# Editing a nanobody against a Peribacillus lipoprotein

The target was the small peptidoglycan-associated lipoprotein from Peribacillus, or possibly one domain of it: MKQKTFLYSILAFFSLMLTSCSSLHLDEASILDKYKNKLIFFSNESNYMNEIEYYDALLELDDEYPSDIPDLKTLTAADNNHDFESFHIKKTPAIYITSEKGVIGQISGSSVSKRDIKKTITKALESKH

The starting binder was a nanobody of 121 residues: QVQLQESGGGLVQPGGSLRLSCAASGRIGSLSSFSWFRQAPGKEREFVAVAIGLGGRTFYADSVQGRFTVSRDDAKNTVYLQMNSLKPEDTAVYYCAIARYSLRPGYYDYWGQGTQVTVSS

Predicted structure:
């Protein structure tokens, strides 16, 4: 099984007294469905200037391609800790780009440039065709 | 092409509350962010709060954290600033601003005219 499934298995161990092992397989499929064809932003810094390159990159892409930005989801650890664990998020901020089959691009860390963030996103979106 | 109009300022006693509104006209983009700045007499304009268009997160200057709340109503293109536990040092002209290209201070694209808030006995 893939590494993301291992994280769900660890969490499912704590809840084994409450649910069956087969629900882990259904949860994995459900999570994949709701995150298909998304631009996912993992936002967890307390100071927005630590995420500034990401905000500015997304603002510029929205202005340049106003109808082409994928469905955007923003997740925080406080509200979405399970998803942080499922994606193995080690550094924030982070952007993941997904297709029907999985992750097709990613970039993370507060020291990455706006230019590299934009390139990562546009390259991933072009690869879907 | 975007116009901003602040309202809701006024005179209030220390410890009081005010709610500012800022209505935007024109197309602002779905990811645009609304920010509040303020400028006291003889001081430089300073950041107060931002409602990030991306994901709805809010951030505050340390001087107002826990007392002020920014919120937005995207259906009305309006941002609000709820100001509680007001202090004399909150006296300033409050400006609404929209960022299209950068959230860095000094790079905001559209500014309102400002609304005066005076906290005094």
């Amino acid at each position: 099984m893939k590494q993301k499934t291992f994280l769900y298995s660890i969490l499912a161990f704590f809840s084994l007294m409450l649910t069956s092992c087969s629900s882990l397989h259904l949860d994995e499929a459900s999570i994949l469905d709701k995150y298909k064809n998304k631009l996912i932003f993992f936002s967890n810094e307390s100071n927005y200037m630590n995420e500034i390159e990401y905000y500015d990159a997304l603002l510029e892409l929205d202005d340049e391609y106003p109808s082409d930005i994928p469905d955007l989801k923003t997740l925080t650890a406080a509200d979405n800790n399970h998803d942080f664990e499922s994606f193995h998020i080690k550094k924030t901020p982070a952007i993941y780009i997904t297709s029907e089959k999985g992750v097709i691009g990613q970039i993370s860390g507060s020291s990455v440039s706006k230019r590299d963030i934009k390139k990562t996103i546009t390259k991933a979106l072009e690869s879907k065709h | 092409q975007v116009q901003l109009q602040e309202s809701g300022g006024g005179l209030v006693q220390p410890g009081g509350s005010l709610r500012l509104s800022c209505a935007a006209s024109g197309r602002i983009g779905s990811l645009s962010s609304f920010s509040w700045f303020r400028q006291a007499p003889g001081k430089e304009r300073e950041f107060v709060a931002v409602a990030i268009g991306l994901g709805g997160r809010t951030f505050y200057a340390d001087s107002v954290q826990g007392r002020f709340t920014v919120s937005r109503d995207d259906a009305k293109n309006t941002v609000y600033l709820q100001m509680n536990s007001l202090k004399p040092e909150d006296t300033a002209v409050y400006y609404c601003a929209i960022a299209r290209y950068s959230l860095r201070p000094g790079y905001y694209d559209y500014w309102g005219q400002g609304t005066q808030v005076t906290v005094s006995s």

All structures and binding outcomes described here came from computational prediction, and none was measured. Residues are numbered sequentially along each chain, not by an antibody scheme.

## The site

The nanobody sat against a helical stretch of the target that mixed aromatic and aliphatic side chains (Y48, I52, Y55, L58, L59) with acidic ones (E51, E53, D56, D62). Beside it lay a target loop running from S43 to N47 and a strand carrying L72 and T74.

The binder's CDR1 loop lay near target D62. Its CDR2 reached across the loop, helix and strand, its CDR3 met the target between Y48 and D63, and its framework residue F47 rested on target Y48. Each mutant was made from the best design so far and compared with it.

## G55Y

The CDR2 edit G55Y was predicted to impair binding. The binder's glycine had only grazed target T74, and the tyrosine did no more. Glycine allows backbone shapes and close approaches that other residues find difficult, so the ring may have imposed a cost while adding no useful contact.

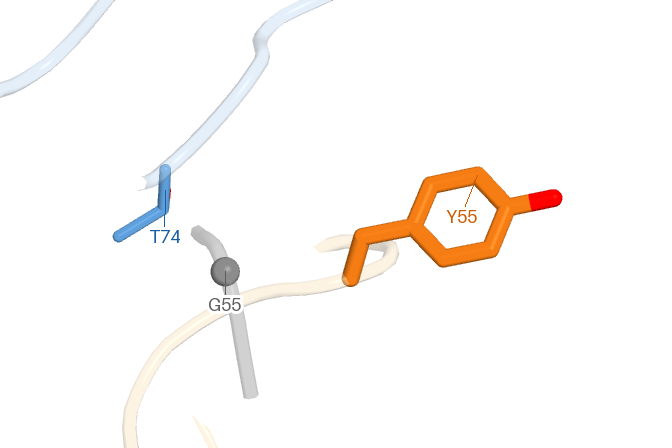
G55Y beside target T74, with the old side chain in gray, the new one in orange and target residues in blue. Only one of the repeated predictions is pictured each time, with dashes for its possible hydrogen bonds; only those that persist from model to model count as bonds in the text.

## I52F/G55H

The pair I52F/G55H was strongly disfavored by the calculation. Binder I52 had rested against target Y55, with binder G55 near target T74, but the mutant could not be placed reliably on the target. Two larger side chains may have crowded CDR2, although this mutant alone could not separate their effects.

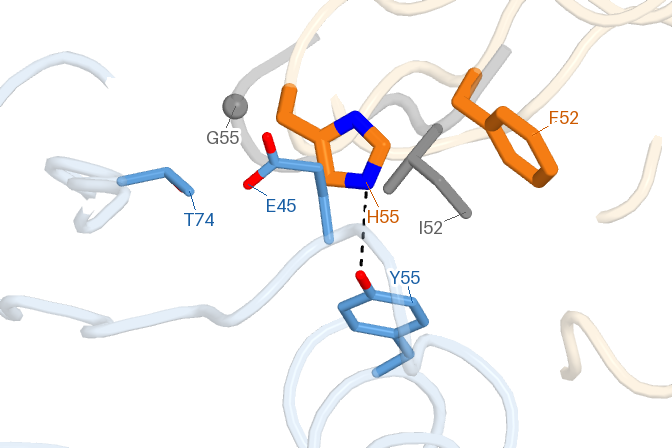
I52F and G55H with target E45, Y55 and T74.

## R57Q/P105M

Predicted affinity fell with R57Q/P105M. In CDR2, R57 had hydrogen-bonded to target S43 and the backbone of E45, formed a salt bridge with target E51 and leaned on target T76. The shorter, neutral glutamine instead hydrogen-bonded to target Y55 and touched T74.

In CDR3, P105 had brushed target Y48 and M49, while methionine found no lasting partner. Binder L103 gained contact with target L59. Losing arginine's reach to the target loop was a plausible cause, but neither edit was tested alone.

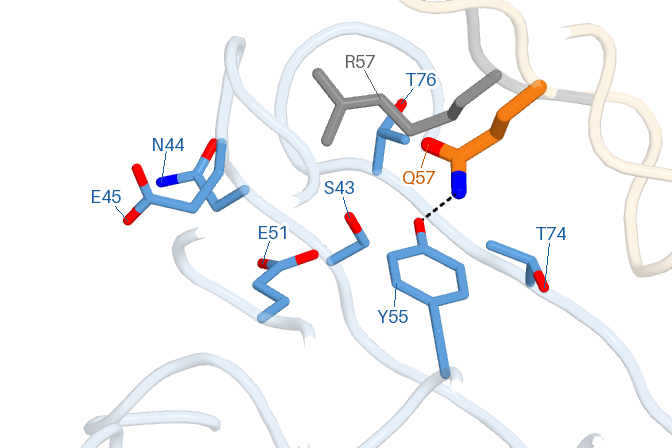
R57Q among target S43, E45, E51, Y55, T74 and T76.

## G55H

On its own, G55H ranked lower than the starting design. Where glycine had hardly met target T74, histidine packed against it and against target Y55, to which it also hydrogen-bonded. Meanwhile binder R57 lost its salt bridge to target E51. Added contacts thus did not guarantee a gain, and together with G55Y, the result suggested that this position suited a small or flexible residue.

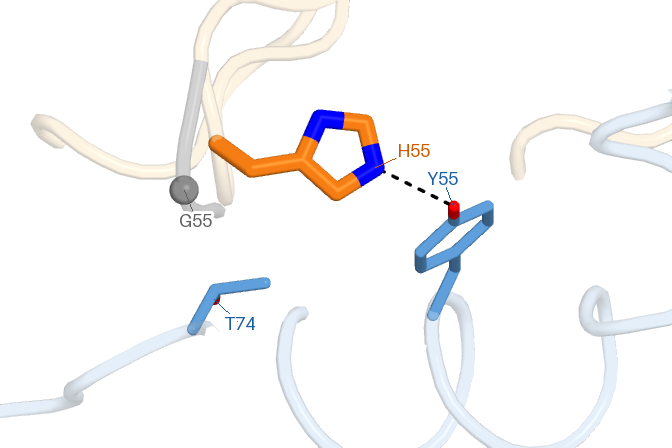
G55H with target Y55 and T74.

## I52V

Trimming the binder with I52V left predicted affinity about the same, and the edit was not kept. Valine lay against target Y55 just as isoleucine had. Both are branched and hydrophobic, and the extra carbon of isoleucine apparently mattered little.

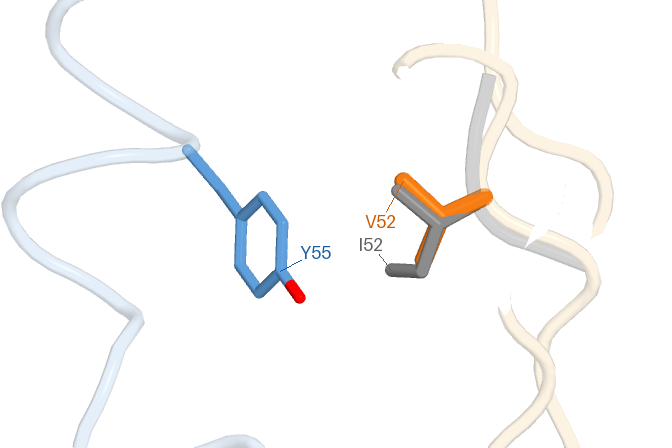
The binder's I52V edit beside target Y55.

## S30H/P105Q

S30H/P105Q was computed to be roughly neutral, so the starting design stayed. In CDR1, histidine turned serine's faint contact with target D62 into a hydrogen bond. In CDR3, glutamine gave up proline's light touch on target Y48 and M49, and the backbone of binder L103 lost its hydrogen bond to target Y48. Gain and loss may have canceled, or each may have been unimportant.

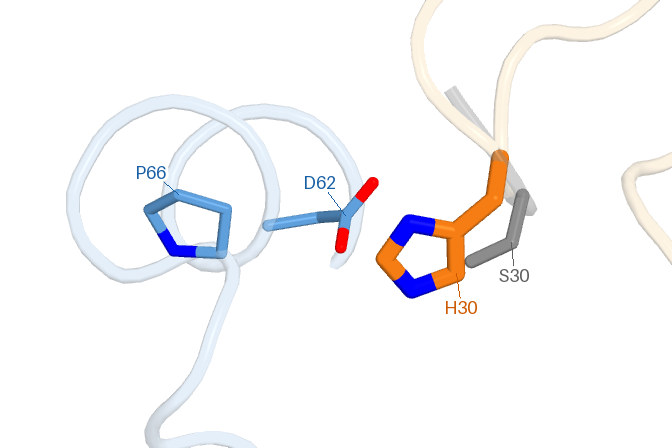
S30H with target D62 and P66.

## R57T/S102H

With R57T/S102H, predicted affinity fell sharply. Binder R57 had engaged target S43, E45, E51 and T76, and binder S102 had hydrogen-bonded to target D56. No dependable arrangement of the complex emerged for the mutant. Threonine was probably too short to replace arginine, but the histidine in CDR3 could also have contributed.

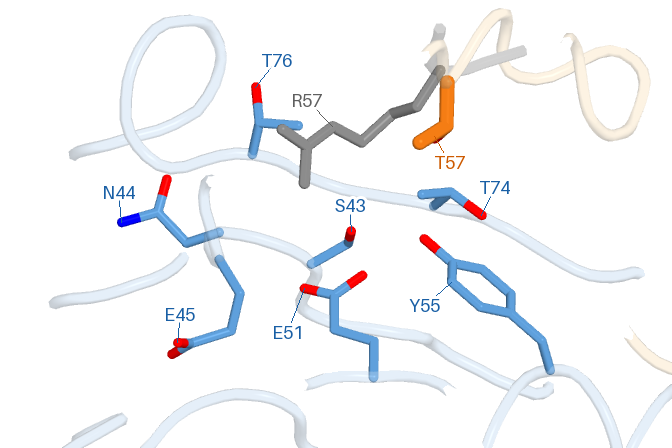
R57T laid onto the earlier design's pose, with target S43, E45, E51, Y55, T74 and T76.

## Y101V/S102G

The neighboring CDR3 edits Y101V/S102G were computed to be unfavorable. Valine did not maintain the tyrosine's contact with target D63, and glycine replaced serine's hydrogen bond to target D56 with only glancing contact at D56 and L59. Binder L103 gained packing against target I52 but lost its backbone bond to target Y48. A loosened CDR3 was one possible explanation, though the cost could not be assigned to either edit.

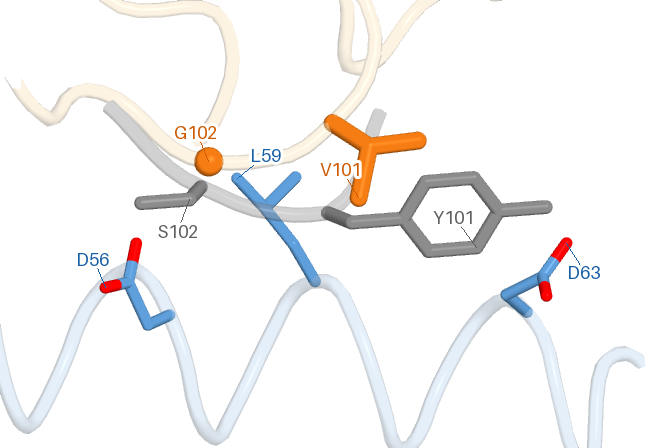
Y101V and S102G with target D56, L59 and D63.

## R100N/L103V

The calculation disfavored R100N/L103V, also in CDR3. Asparagine lost the arginine's salt bridge to target D63 and only skimmed target L59. Binder L103 had lain against target Y55, with its backbone hydrogen-bonded to target Y48 and D56. Valine touched target Y48, I52 and Y55 and kept the bond to D56, but not the one to Y48. Its branch sits closer to the backbone and may have changed how the loop settled, although either edit could have been responsible.

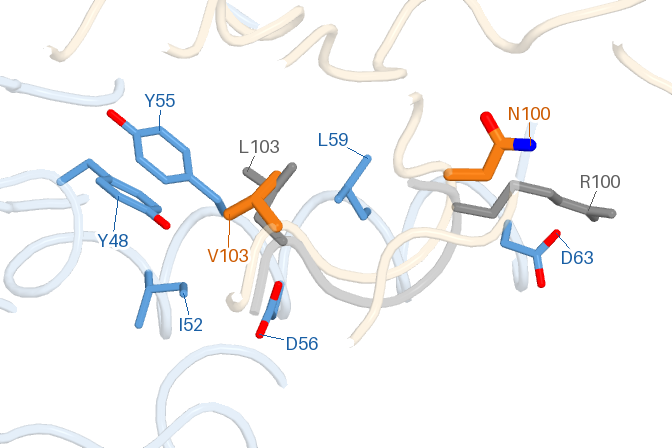
R100N and L103V with target Y48, I52, Y55, D56, L59 and D63.

## R104N

The single edit R104N was predicted to impair binding. This CDR3 arginine had stretched over target I52 to form salt bridges with target E53 and D56. Asparagine managed only a hydrogen bond to target D56. The acidic patch appeared to suit a long, positively charged side chain whose stem could also cover the hydrophobic residue next to it.

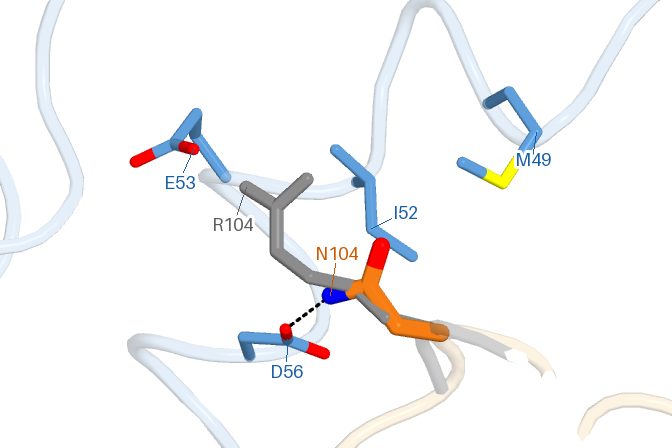
R104N with target M49, I52, E53 and D56.

## L103F

The L103F mutant ranked far lower than the starting design. Phenylalanine retained leucine's contact with target Y55 and backbone bond to target D56, and it reached target I52 and L59 as well, but the backbone bond to target Y48 disappeared. That bond had also vanished in the neutral S30H/P105Q mutant, so its loss alone was an unlikely explanation. More plausibly, the rigid ring fitted this part of the helix poorly.

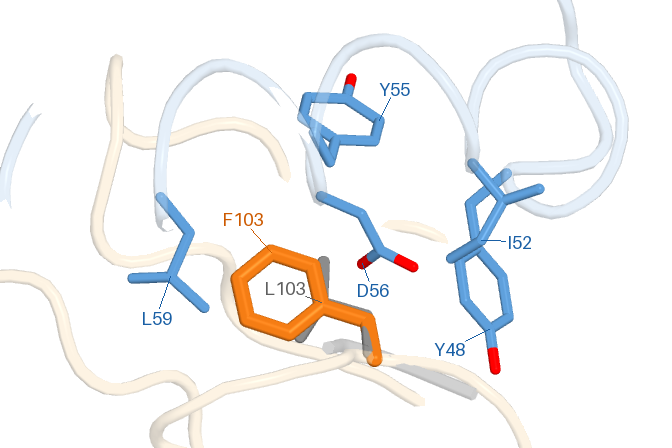
L103F with target Y48, I52, Y55, D56 and L59.

## S102N

The single edit S102N was predicted to improve binding, and the mutant became the best design so far. Serine's hydrogen bond to target D56 was lost, and asparagine made only marginal contact with target D56 and L59. Elsewhere, binder R57 gained a hydrogen bond to the backbone of target S43, binder L103 settled against target I52, and binder Y101 left target D63.

The asparagine's own contacts did not explain the gain. It may have acted indirectly, by adjusting how the loops sat on the target.

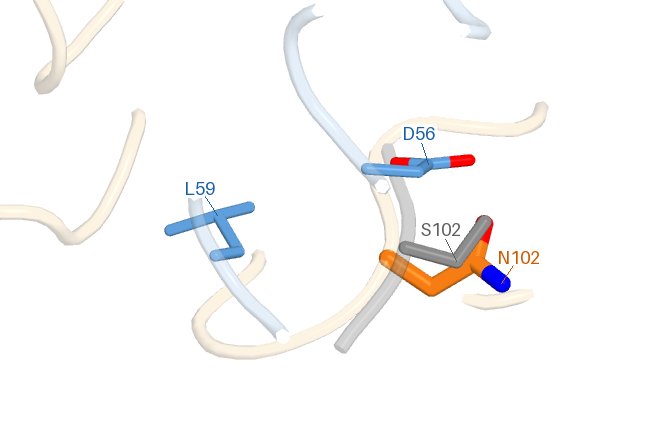
S102N with target D56 and L59.

## R104K

Added to the S102N design, R104K was computed to be highly unfavorable. Arginine had covered target I52 and paired with target E53 and D56, whereas the lysine mutant's placement was too uncertain to read contacts from. Lysine preserves the charge, so arginine's longer reach or its flat, hydrogen-bonding guanidinium group probably mattered too.

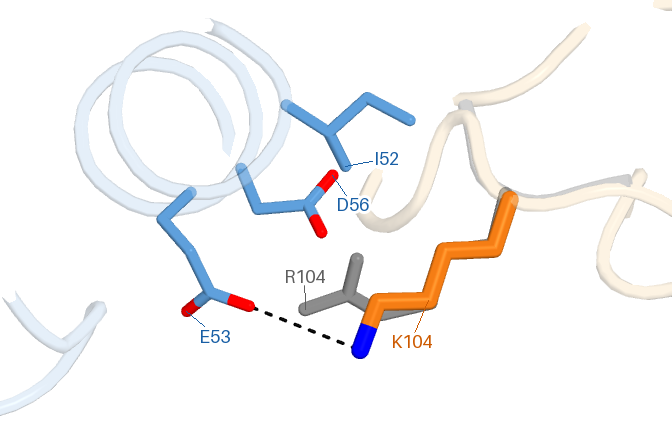
R104K with target I52, E53 and D56.

## L31K/R100E

Predicted affinity rose with L31K/R100E, and both edits were carried forward alongside S102N. In CDR1, leucine had simply rested against target D62, while lysine kept that contact and added a salt bridge. Binder R100 by now only grazed target L59, as did the glutamate replacing it. The gain came despite the loss of binder R57's salt bridge to target E51 and binder L103's backbone bond to target D56.

A positive charge beside an aspartate offered the simplest reading, but without the single mutants, lysine could not be given the credit.

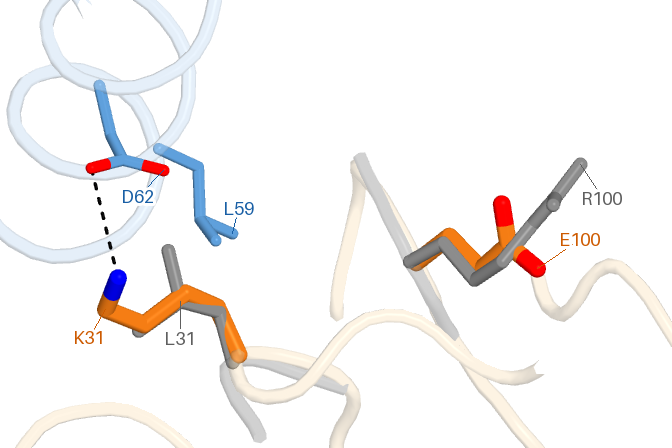
L31K and R100E with target L59 and D62.

## R104K on the L31K/R100E/S102N design

In this new setting, R104K ranked lower than the best design so far. Lysine reproduced arginine's salt bridges to target E53 and D56 but not its packing against target I52. Binder L103 regained its backbone bond to target D56 while losing contact with target Y55, and binder P105 moved against target M49. Since the charge pairing survived, the result again suggested that arginine's shape contributed.

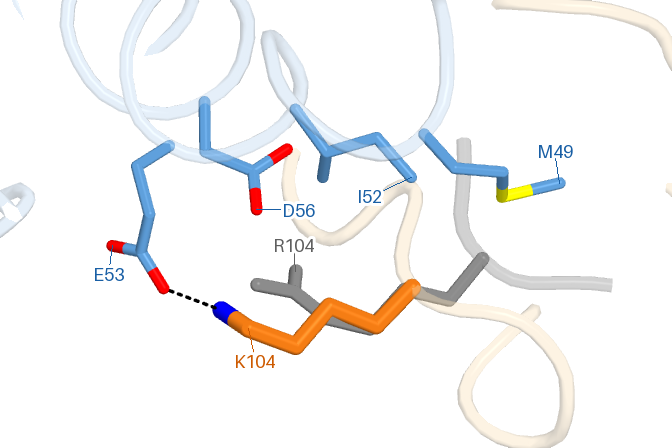
R104K with target M49, I52, E53 and D56.

## R57W

R57W was predicted to impair binding severely. Arginine had hydrogen-bonded to the side chain and backbone of target S43 and lain along target T74 and T76. Tryptophan went instead to target Y55, L58 and L72, and the nanobody shifted.

Binder F47, I52 and L54 picked up contacts with target M49, L59 and D62, respectively. However, binder F59 came away from target S46 and N47, and binder L103 lost its backbone bond to target Y48. The new packing apparently could not make up for releasing the target's polar loop.

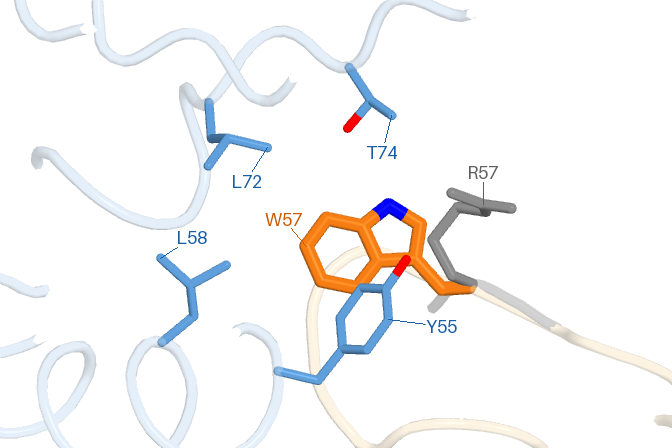
R57W, with the old binder laid onto the new pose, beside target Y55, L58, L72 and T74.

## L54I

The CDR2 edit L54I was favored by the calculation and was kept. Isoleucine met the same target residues as leucine, L58 and L59, preserving a hydrophobic match. The differences appeared nearby: binder I52 gained contact with target Y48, and the backbone of binder G55 hydrogen-bonded to target T74. Moving the side chain's branch closer to the backbone may have steered CDR2 into a closer fit.

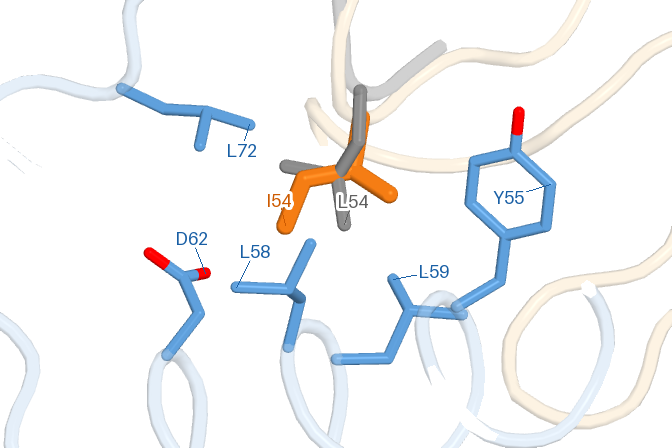
L54I with target Y55, L58, L59, D62 and L72.

## L31K/L54I/R100E/S102N

The best design overall combined L31K/L54I/R100E/S102N. It ranked far higher than the starting nanobody, and its interface was predicted with confidence.

Its sequence was: QVQLQESGGGLVQPGGSLRLSCAASGRIGSKSSFSWFRQAPGKEREFVAVAIGIGGRTFYADSVQGRFTVSRDDAKNTVYLQMNSLKPEDTAVYYCAIAEYNLRPGYYDYWGQGTQVTVSS

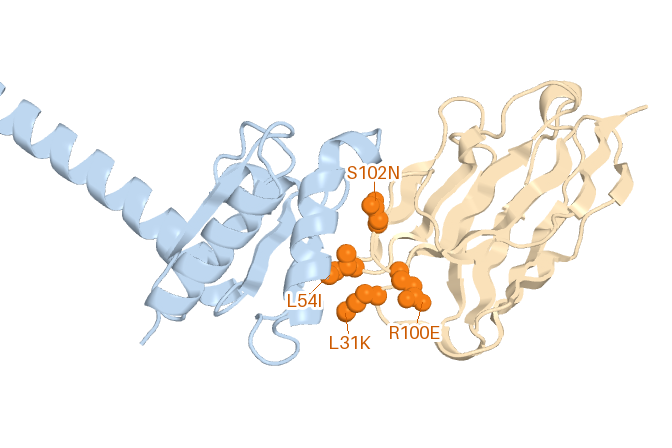
The whole final complex, with the target in pale blue, the binder in pale orange and the side chains that differ from the start as orange spheres.

## What this target wants from a binder

The predictions favored a hydrophobic center flanked by arginines. Binder F47, V50, I52, F59 and L103 gathered around target Y48, with the last three also meeting target Y55, while binder I54 covered target L58 and L59. Aliphatic side chains suited the binder positions tested here: isoleucine or valine at 52, isoleucine over leucine at 54, and leucine at 103.

On one flank, binder R57 held target S43, T74 and T76. On the other, binder R104 crossed target I52 to reach E53 and D56. Every mutant that replaced either arginine ranked lower, even with lysine at 104.

The calculation also favored glycine at binder position 55, whose backbone bonded to target T74, and asparagine at 102, probably for an indirect effect. Binder K31 and E100 were favored as a pair. The lysine still lay against target D62 in the final model, although its salt bridge was no longer evident.

The predictions argued against rings at binder positions 55, 57 and 103, and against shortening either arginine. Several disfavored mutants made new contacts, so a new contact was best judged alongside what happened to the rest of the interface.